A lone cysteine sat among the lysines and arginines of the site explored on this target, the protein component of ribonuclease P. The binder was an antibody Fv, with VH and VL each numbered sequentially; residues without a chain label belong to the target. Every structure and binding outcome was computed, and none was measured.

Target sequence: MDKSCSKIGKELLQYGDASKKINCFFRLKSEFDFVKNNSVKHVSKSMIILFADSEKEHLKIGIICGRKFCNKAVVRNRVRRIIKESFRLLWNNIKPAKLLIIPRRGAECLKTQDIQRELISTLKRMNLWKEEQTL

Starting Fv: VH: EVQLQQSGPELVKPGASVKMSCKASGYDFYYDYFHWVKQKPGQGLEWIGYIDEYDGETKYNEKFKGKATLTSDKSSSTAYMELSSLASEDSAVYYCARDEIEGVLHYWGQGTLVTVSA VL: NIMMTQSPSSLAVSAGEKVTMSCKSSQSLFDDDTFIDLLAWYQQKPGQSPKLLIYWASTRASGVPDRFTGSGSGTDFTLTISSVQAEDLAVYYCHQYEDGPTFGGGTKLEIK

In silico complex, binder last:
Amino acid sequence: MDKSCSKIGKELLQYGDASKKINCFFRLKSEFDFVKNNSVKHVSKSMIILFADSEKEHLKIGIICGRKFCNKAVVRNRVRRIIKESFRLLWNNIKPAKLLIIPRRGAECLKTQDIQRELISTLKRMNLWKEEQTL
Amino acid sequence: EVQLQQSGPELVKPGASVKMSCKASGYDFYYDYFHWVKQKPGQGLEWIGYIDEYDGETKYNEKFKGKATLTSDKSSSTAYMELSSLASEDSAVYYCARDEIEGVLHYWGQGTLVTVSA
Amino acid sequence: NIMMTQSPSSLAVSAGEKVTMSCKSSQSLFDDDTFIDLLAWYQQKPGQSPKLLIYWASTRASGVPDRFTGSGSGTDFTLTISSVQAEDLAVYYCHQYEDGPTFGGGTKLEIK
Repeated sequence: MDKSCSKIGKELLQYGDASKKINCFFRLKSEFDFVKNNSVKHVSKSMIILFADSEKEHLKIGIICGRKFCNKAVVRNRVRRIIKESFRLLWNNIKPAKLLIIPRRGAECLKTQDIQRELISTLKRMNLWKEEQTL
Repeated sequence: EVQLQQSGPELVKPGASVKMSCKASGYDFYYDYFHWVKQKPGQGLEWIGYIDEYDGETKYNEKFKGKATLTSDKSSSTAYMELSSLASEDSAVYYCARDEIEGVLHYWGQGTLVTVSA
Repeated sequence: NIMMTQSPSSLAVSAGEKVTMSCKSSQSLFDDDTFIDLLAWYQQKPGQSPKLLIYWASTRASGVPDRFTGSGSGTDFTLTISSVQAEDLAVYYCHQYEDGPTFGGGTKLEIK
């Protein structure tokens, strides 16, 4: 039974072996606080990415998308979803890291494809992009 | 790095208007707000309002509605504030600032001194 | 409007001493969905523009020395300078940006 992050109805992304159950998203305040206080900030058009080195050998992310970004929960949930989907599609191309993603004004008008292109460009500038997946 | 360059000091008479500018440079993005902040000599900071660089949308502190008018020119990355019907209580340094994380004033201009005197 | 109260209004200490100053808001600034307090601290040295020190109550802005620590949550916040330097002479302002941004009255730090 495979319960990976890529399965329908789960918000967890699995990094590495698909048969392992790994929590790919921050859930705890302490996880958010660590990155908030130990990161380097990178700014792109539609998002801010806080990067901290990972002592574990996998990528883990959090999304900061609160009422200050938008008062409408439906919009916030959509933006979270398109960011999560973009990371899911790119997961094997991203080096191990702890990332906090903060959407900027205008992100609500974008689709997964738009976020994906911007994310690839930004991760390359951060030296977090794997140009070639292991075959 | 983002830099904000404000227009020079203004000496004006009561009842007049003044328009000051804030030019931003050193960034590739248009979605941040220009904020304006008042500081009377020896006093604290008071938020005036913001303008969205991209679409010109504004929000004002209720205290400054009718006093301050915010505009922008996206092509030159310049924000403007006009103060009308100047009185002695309008004498202050006026700062522009830009957020990056919404509401957090990451970058500040050097300030524009406005002196209202007869 | 959310009122921000800073204390003390001023203080004087010797270089190397620890300094703590308080900021209190009339409403909670904590967002349960994001685990963020919508509070920032600014430093304004004599004759200069304000400079961002801390945002999200505890996150240092780029280039801010480790001796500056923001703490607290909800309505009660603290800025601590663990070993005051001569260049820390300034007025320190807290700032809420939850709704209709407002600044505290400031705490003036003097070095004896």

## Step 1: VH E100->D

This substitution shortened an acidic side chain in CDR-H3, whose contacts were unknown because the starting Fv could not be placed reliably. Predicted binding deteriorated versus the parent sequence, the best design so far. The variant's placement was also uncertain, leaving no structural explanation.

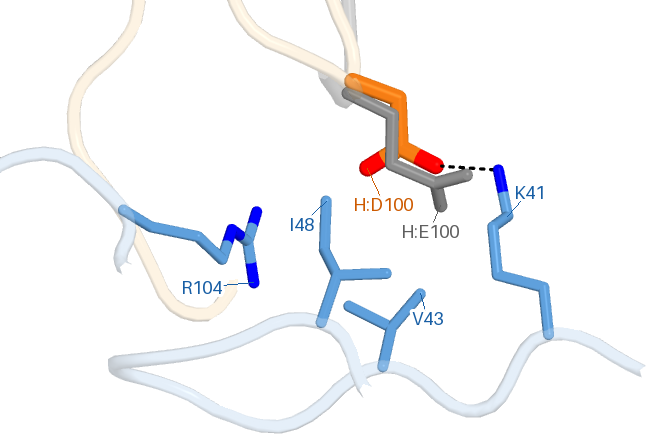
VH E100->D near K41, V43, I48 and R104, with the old side chain gray, the new one orange and target residues blue. The close-ups each come from a single predicted structure, whose polar contacts are dashed; the text follows the consensus of the predictions, so the two can differ.

## Step 2: VL I36->V

VL I36 in CDR-L1, also without assignable contacts, was trimmed by one carbon. With valine introduced, the computed verdict was impairment. No dependable binding mode emerged to show why.

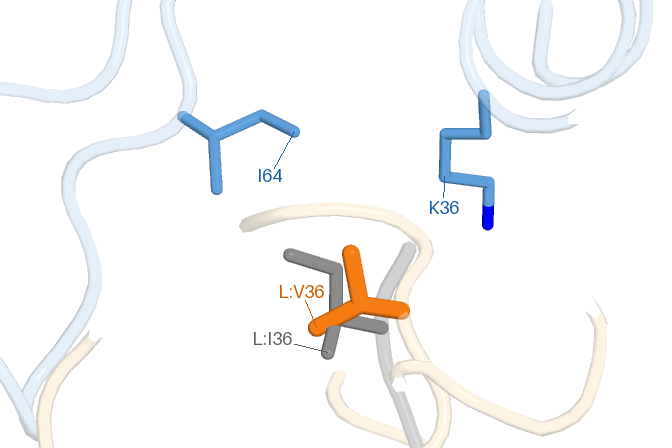
VL I36->V beside target K36 and I64.

## Step 3: VL W56->V

A small branched side chain replaced a CDR-L2 tryptophan whose partners were unresolved. The substitution was expected to lower affinity. Losing a broad aromatic surface may have mattered, but the complex remained too uncertain to tell.

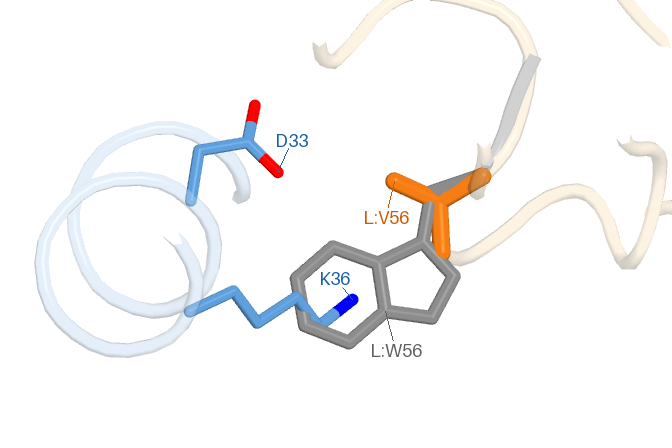
VL W56->V near target D33 and K36, with the old binder laid onto the new pose.

## Step 4: VL L38->Y

Tyrosine replaced a CDR-L1 leucine that had no established contacts. For this variant, predicted affinity improved, and it became the parent sequence. The Fv now took a well-defined position, with VL Y38 against K68. The ring probably offered a better surface for the lysine's long hydrocarbon stem.

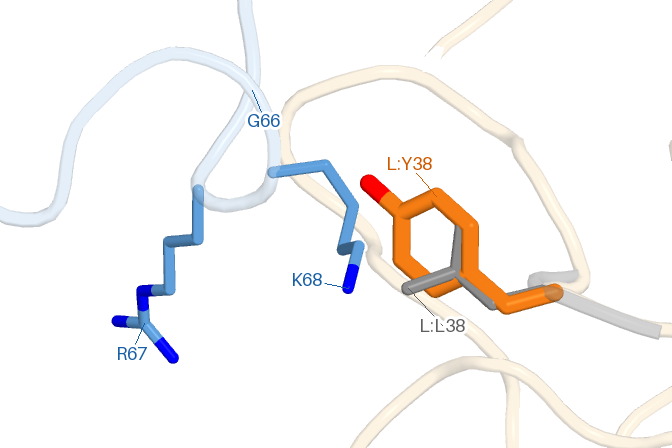
VL L38->Y beside G66, R67 and K68.

## Step 5: VL Y38->K and VL Y97->R

Both tyrosines touched K68, VL Y38 by packing and VL Y97, in CDR-L3, through a backbone hydrogen bond. Modelled binding deteriorated sharply versus the parent sequence. The Fv lost its defined position, plausibly because two new positive charges faced a basic loop, although neither substitution was tested alone.

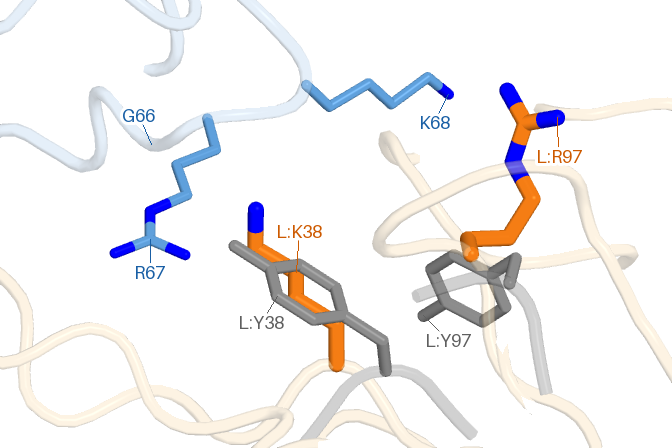
VL Y38->K and VL Y97->R near G66, R67 and K68.

## Step 6: VH Y54->F

VH Y54 in CDR-H2 only grazed R105. With its hydroxyl removed, the predicted verdict was no change, and the parent sequence stayed. Phenylalanine made no lasting contact, while R105 exchanged a salt bridge with VH D52 for one with VH D99. The hydroxyl seemed dispensable.

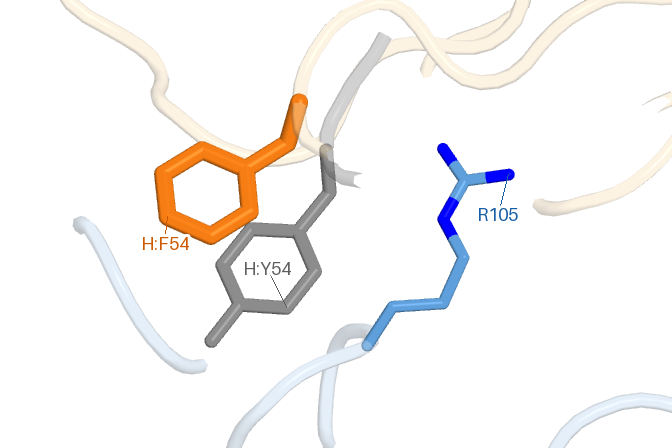
VH Y54->F beside R105.

## Step 7: VL T59->Y

VL T59 in CDR-L2 hydrogen-bonded to the backbone of K36, in a target helix. Tyrosine here was expected to lower affinity. The variant could not be placed reliably, perhaps because the bulky ring did not fit where threonine had approached the backbone.

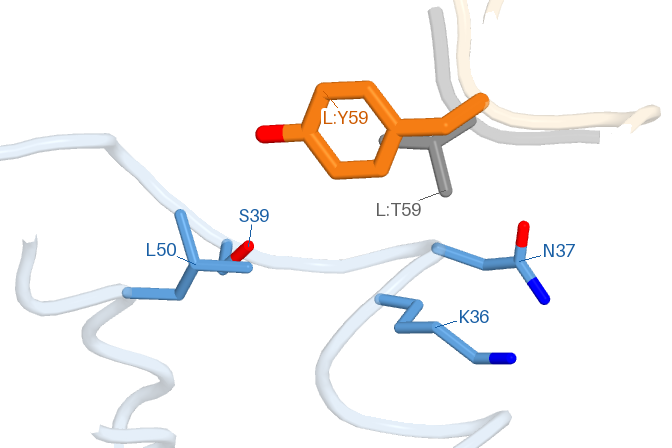
VL T59->Y near K36, N37, S39 and L50.

## Step 8: VH Y30->T and VL F35->G

VH Y30 in CDR-H1 lay against V43, S44, K45 and R104. VL F35 in CDR-L1 touched K29 and F32, and its backbone hydrogen-bonded to K36. For the double variant, predicted affinity declined steeply. No clear binding mode remained. Removing two rings probably cost substantial packing, but their separate effects were unknown.

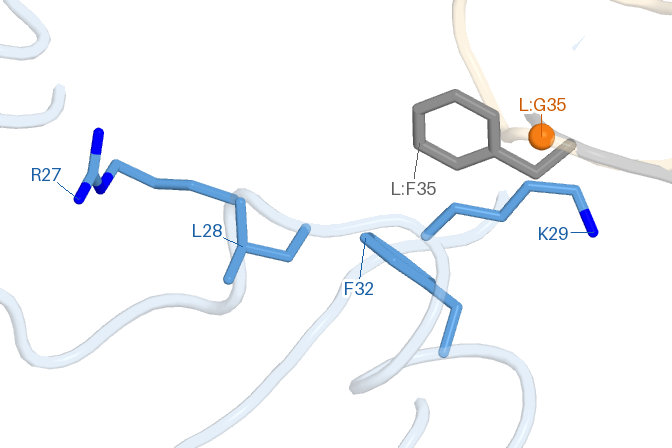
VL F35->G near R27, L28, K29 and F32.

## Step 9: VL D31->E

This substitution lengthened a CDR-L1 aspartate that scarcely reached G66 and R67. Computed binding improved over the parent sequence, and glutamate was kept. It packed against both residues, hydrogen-bonded to the R67 backbone and formed a salt bridge with its side chain. One extra methylene apparently brought the charge within reach. VH Y31 also gained contact with K45.

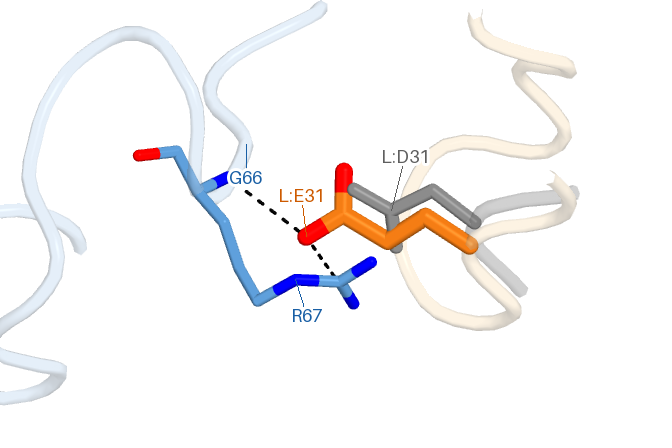
VL D31->E beside G66 and R67.

## Step 10: VH D99->A

In the new parent sequence, VH D99 in CDR-H3 formed a salt bridge with R105. With alanine introduced, the modelled verdict was no change, and aspartate stayed. The bridge vanished, as did the contact between VH Y31 and K45, but VL T59 gained a possibly compensating hydrogen bond to N37.

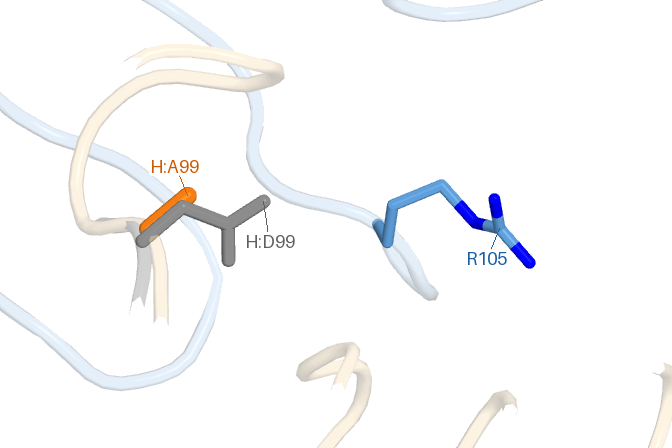
VH D99->A beside R105.

## Step 11: VH Y30->D

By now VH Y30 had no persistent target contact. Aspartate was expected to leave affinity intact and was not adopted. It found no partner either, which likely explained the indifference. Elsewhere, VH F29 met V43 and VH E102 left K68.

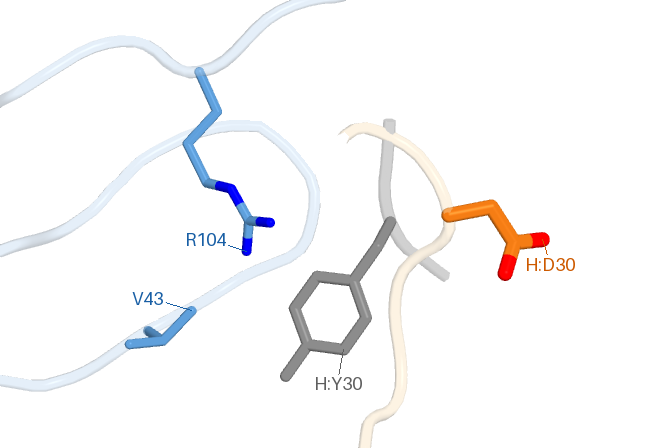
VH Y30->D near V43 and R104.

## Step 12: VL F30->L

VL F30 in CDR-L1 rested on K29, in a target helix. For the leucine variant, predicted affinity declined. Leucine held no steady contact, and VH E102 lost its packing with K68. A flat ring seemed better able to reach and cover K29.

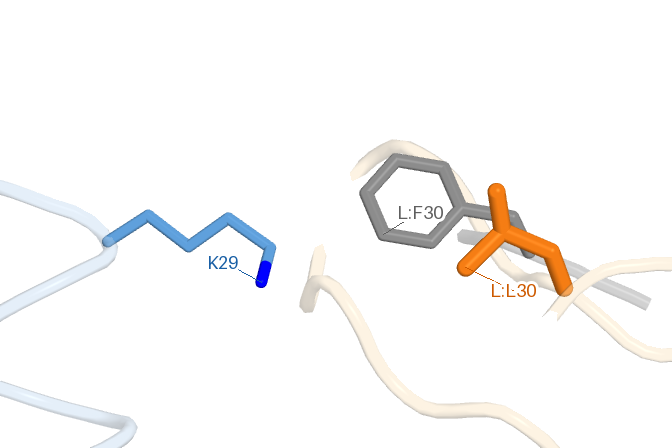
VL F30->L beside K29.

## Step 13: VL T34->V

VL T34 in CDR-L1 touched I64, on a target strand, and the substitution exchanged its hydroxyl for a methyl. Modelled binding improved over the parent sequence, so valine was carried forward. Its contacts covered I64, C65 and G66, suggesting that this patch preferred a nonpolar group of similar size.

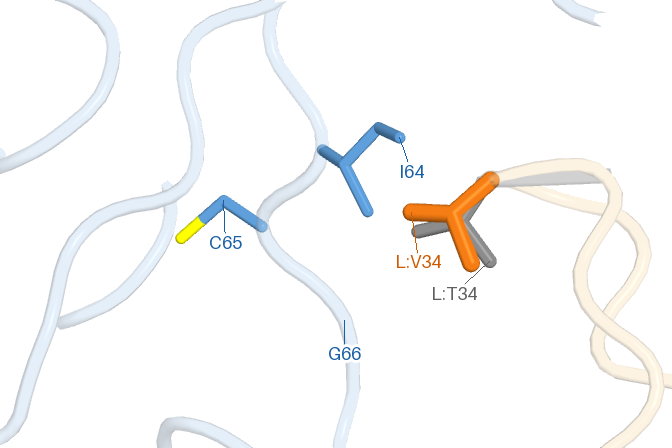
VL T34->V beside I64, C65 and G66.

## Step 14: VH D32->Y and VL I36->V

VH D32 in CDR-H1 formed a salt bridge with R104, and VL I36 touched I64. With both substitutions introduced, the predicted verdict was no change, and neither was kept. Tyrosine packed against R104, and valine still reached I64. VH Y30 gained V43 and S44, while VH Y31 lost K45 and VH E100 lost V43. Since valine alone had fared worse in step 2, on a different parent sequence, opposing effects may have cancelled.

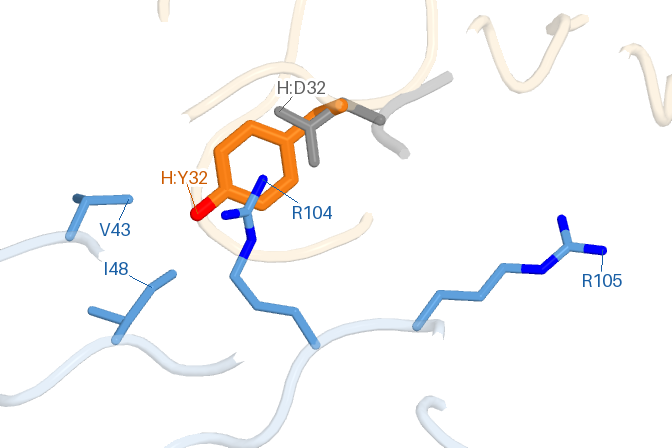
VH D32->Y near V43, I48, R104 and R105.

## Step 15: VL F35->L and VL S58->R

VL F35 now nestled against L28, K29 and F32, while VL S58 in CDR-L2 brushed N37. The pair was expected to lower affinity. Leucine kept the backbone bond to K36 but packed only against K29, which VL F30 no longer touched. Arginine merely brushed N37. Reduced packing or added positive charge could have been responsible.

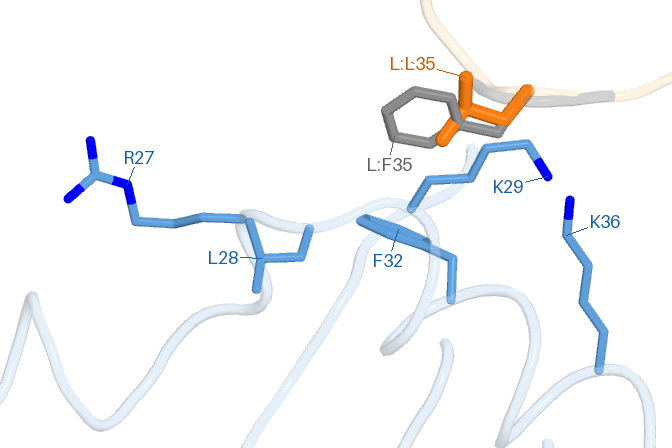
VL F35->L near R27, L28, K29, F32 and K36.

## Step 16: VH Y33->D and VH D52->H

VH Y33 in CDR-H1 leaned on R105, while VH D52 in CDR-H2 no longer had a stable partner. For the double variant, computed affinity improved, and both substitutions entered the parent sequence. VH D33 formed a salt bridge with R105, and VH H52 packed against it. Acid and ring had effectively traded places, probably suiting the arginine better, though neither could be credited alone.

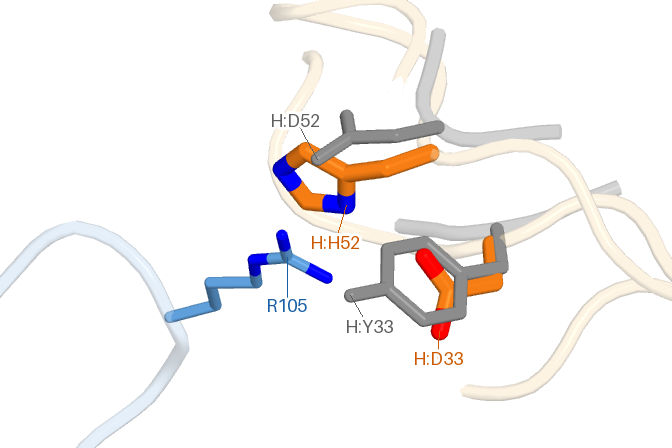
VH Y33->D and VH D52->H around R105.

## Step 17: VL F35->L

This time VL F35, still against L28, K29 and F32, was substituted alone. Predicted binding deteriorated versus the parent sequence. Leucine again kept K29 and the backbone bond to K36 but lost L28 and F32, suggesting that the ring was needed to span the patch. Farther away, VH F29 lost S44 and K45, and VH E100 lost V43.

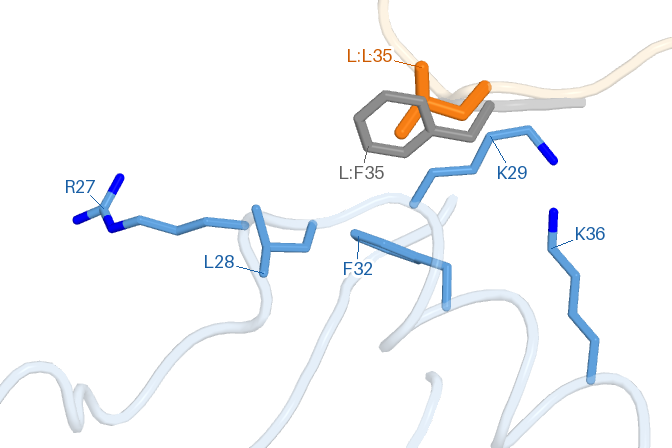
VL F35->L beside R27, L28, K29, F32 and K36.

## The resulting design

The best design combined VL D31->E, T34->V and L38->Y with VH Y33->D and D52->H. Its predicted binding was far better than the starting Fv's, with a confidently modelled interface.

Final Fv: VH: EVQLQQSGPELVKPGASVKMSCKASGYDFYYDDFHWVKQKPGQGLEWIGYIHEYDGETKYNEKFKGKATLTSDKSSSTAYMELSSLASEDSAVYYCARDEIEGVLHYWGQGTLVTVSA VL: NIMMTQSPSSLAVSAGEKVTMSCKSSQSLFEDDVFIDYLAWYQQKPGQSPKLLIYWASTRASGVPDRFTGSGSGTDFTLTISSVQAEDLAVYYCHQYEDGPTFGGGTKLEIK

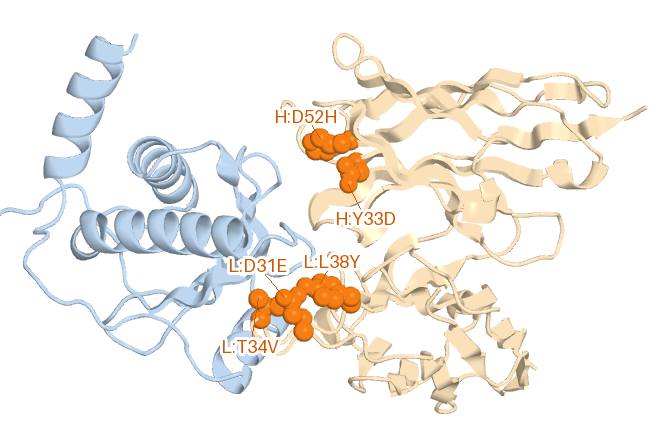
The final complex, with the target pale blue, the binder pale orange and side chains that differ from the start as orange spheres.

The predictions favored acids placed within reach of the target's basic residues. VH D33, D55 and E57 surrounded R105, supported by the rings of VH Y31 and H52. VL E31 and E98 paired with R67, VH D32 with R104, and VH E100 with K41. An acid without a partner, as at VH position 30, added nothing.

They also favored aromatic rings on the light chain: VL Y38 on K68, VL F30 on K29, VL F35 across L28, K29 and F32, and VL W56 against K36, L50, I64 and I102. Branched nonpolar side chains at VL positions 34 and 36 suited the stretch from I64 to G66. The changes to avoid, by these predictions, were shrinking those rings, putting bulk at VL T59 and adding positive charges together opposite K68.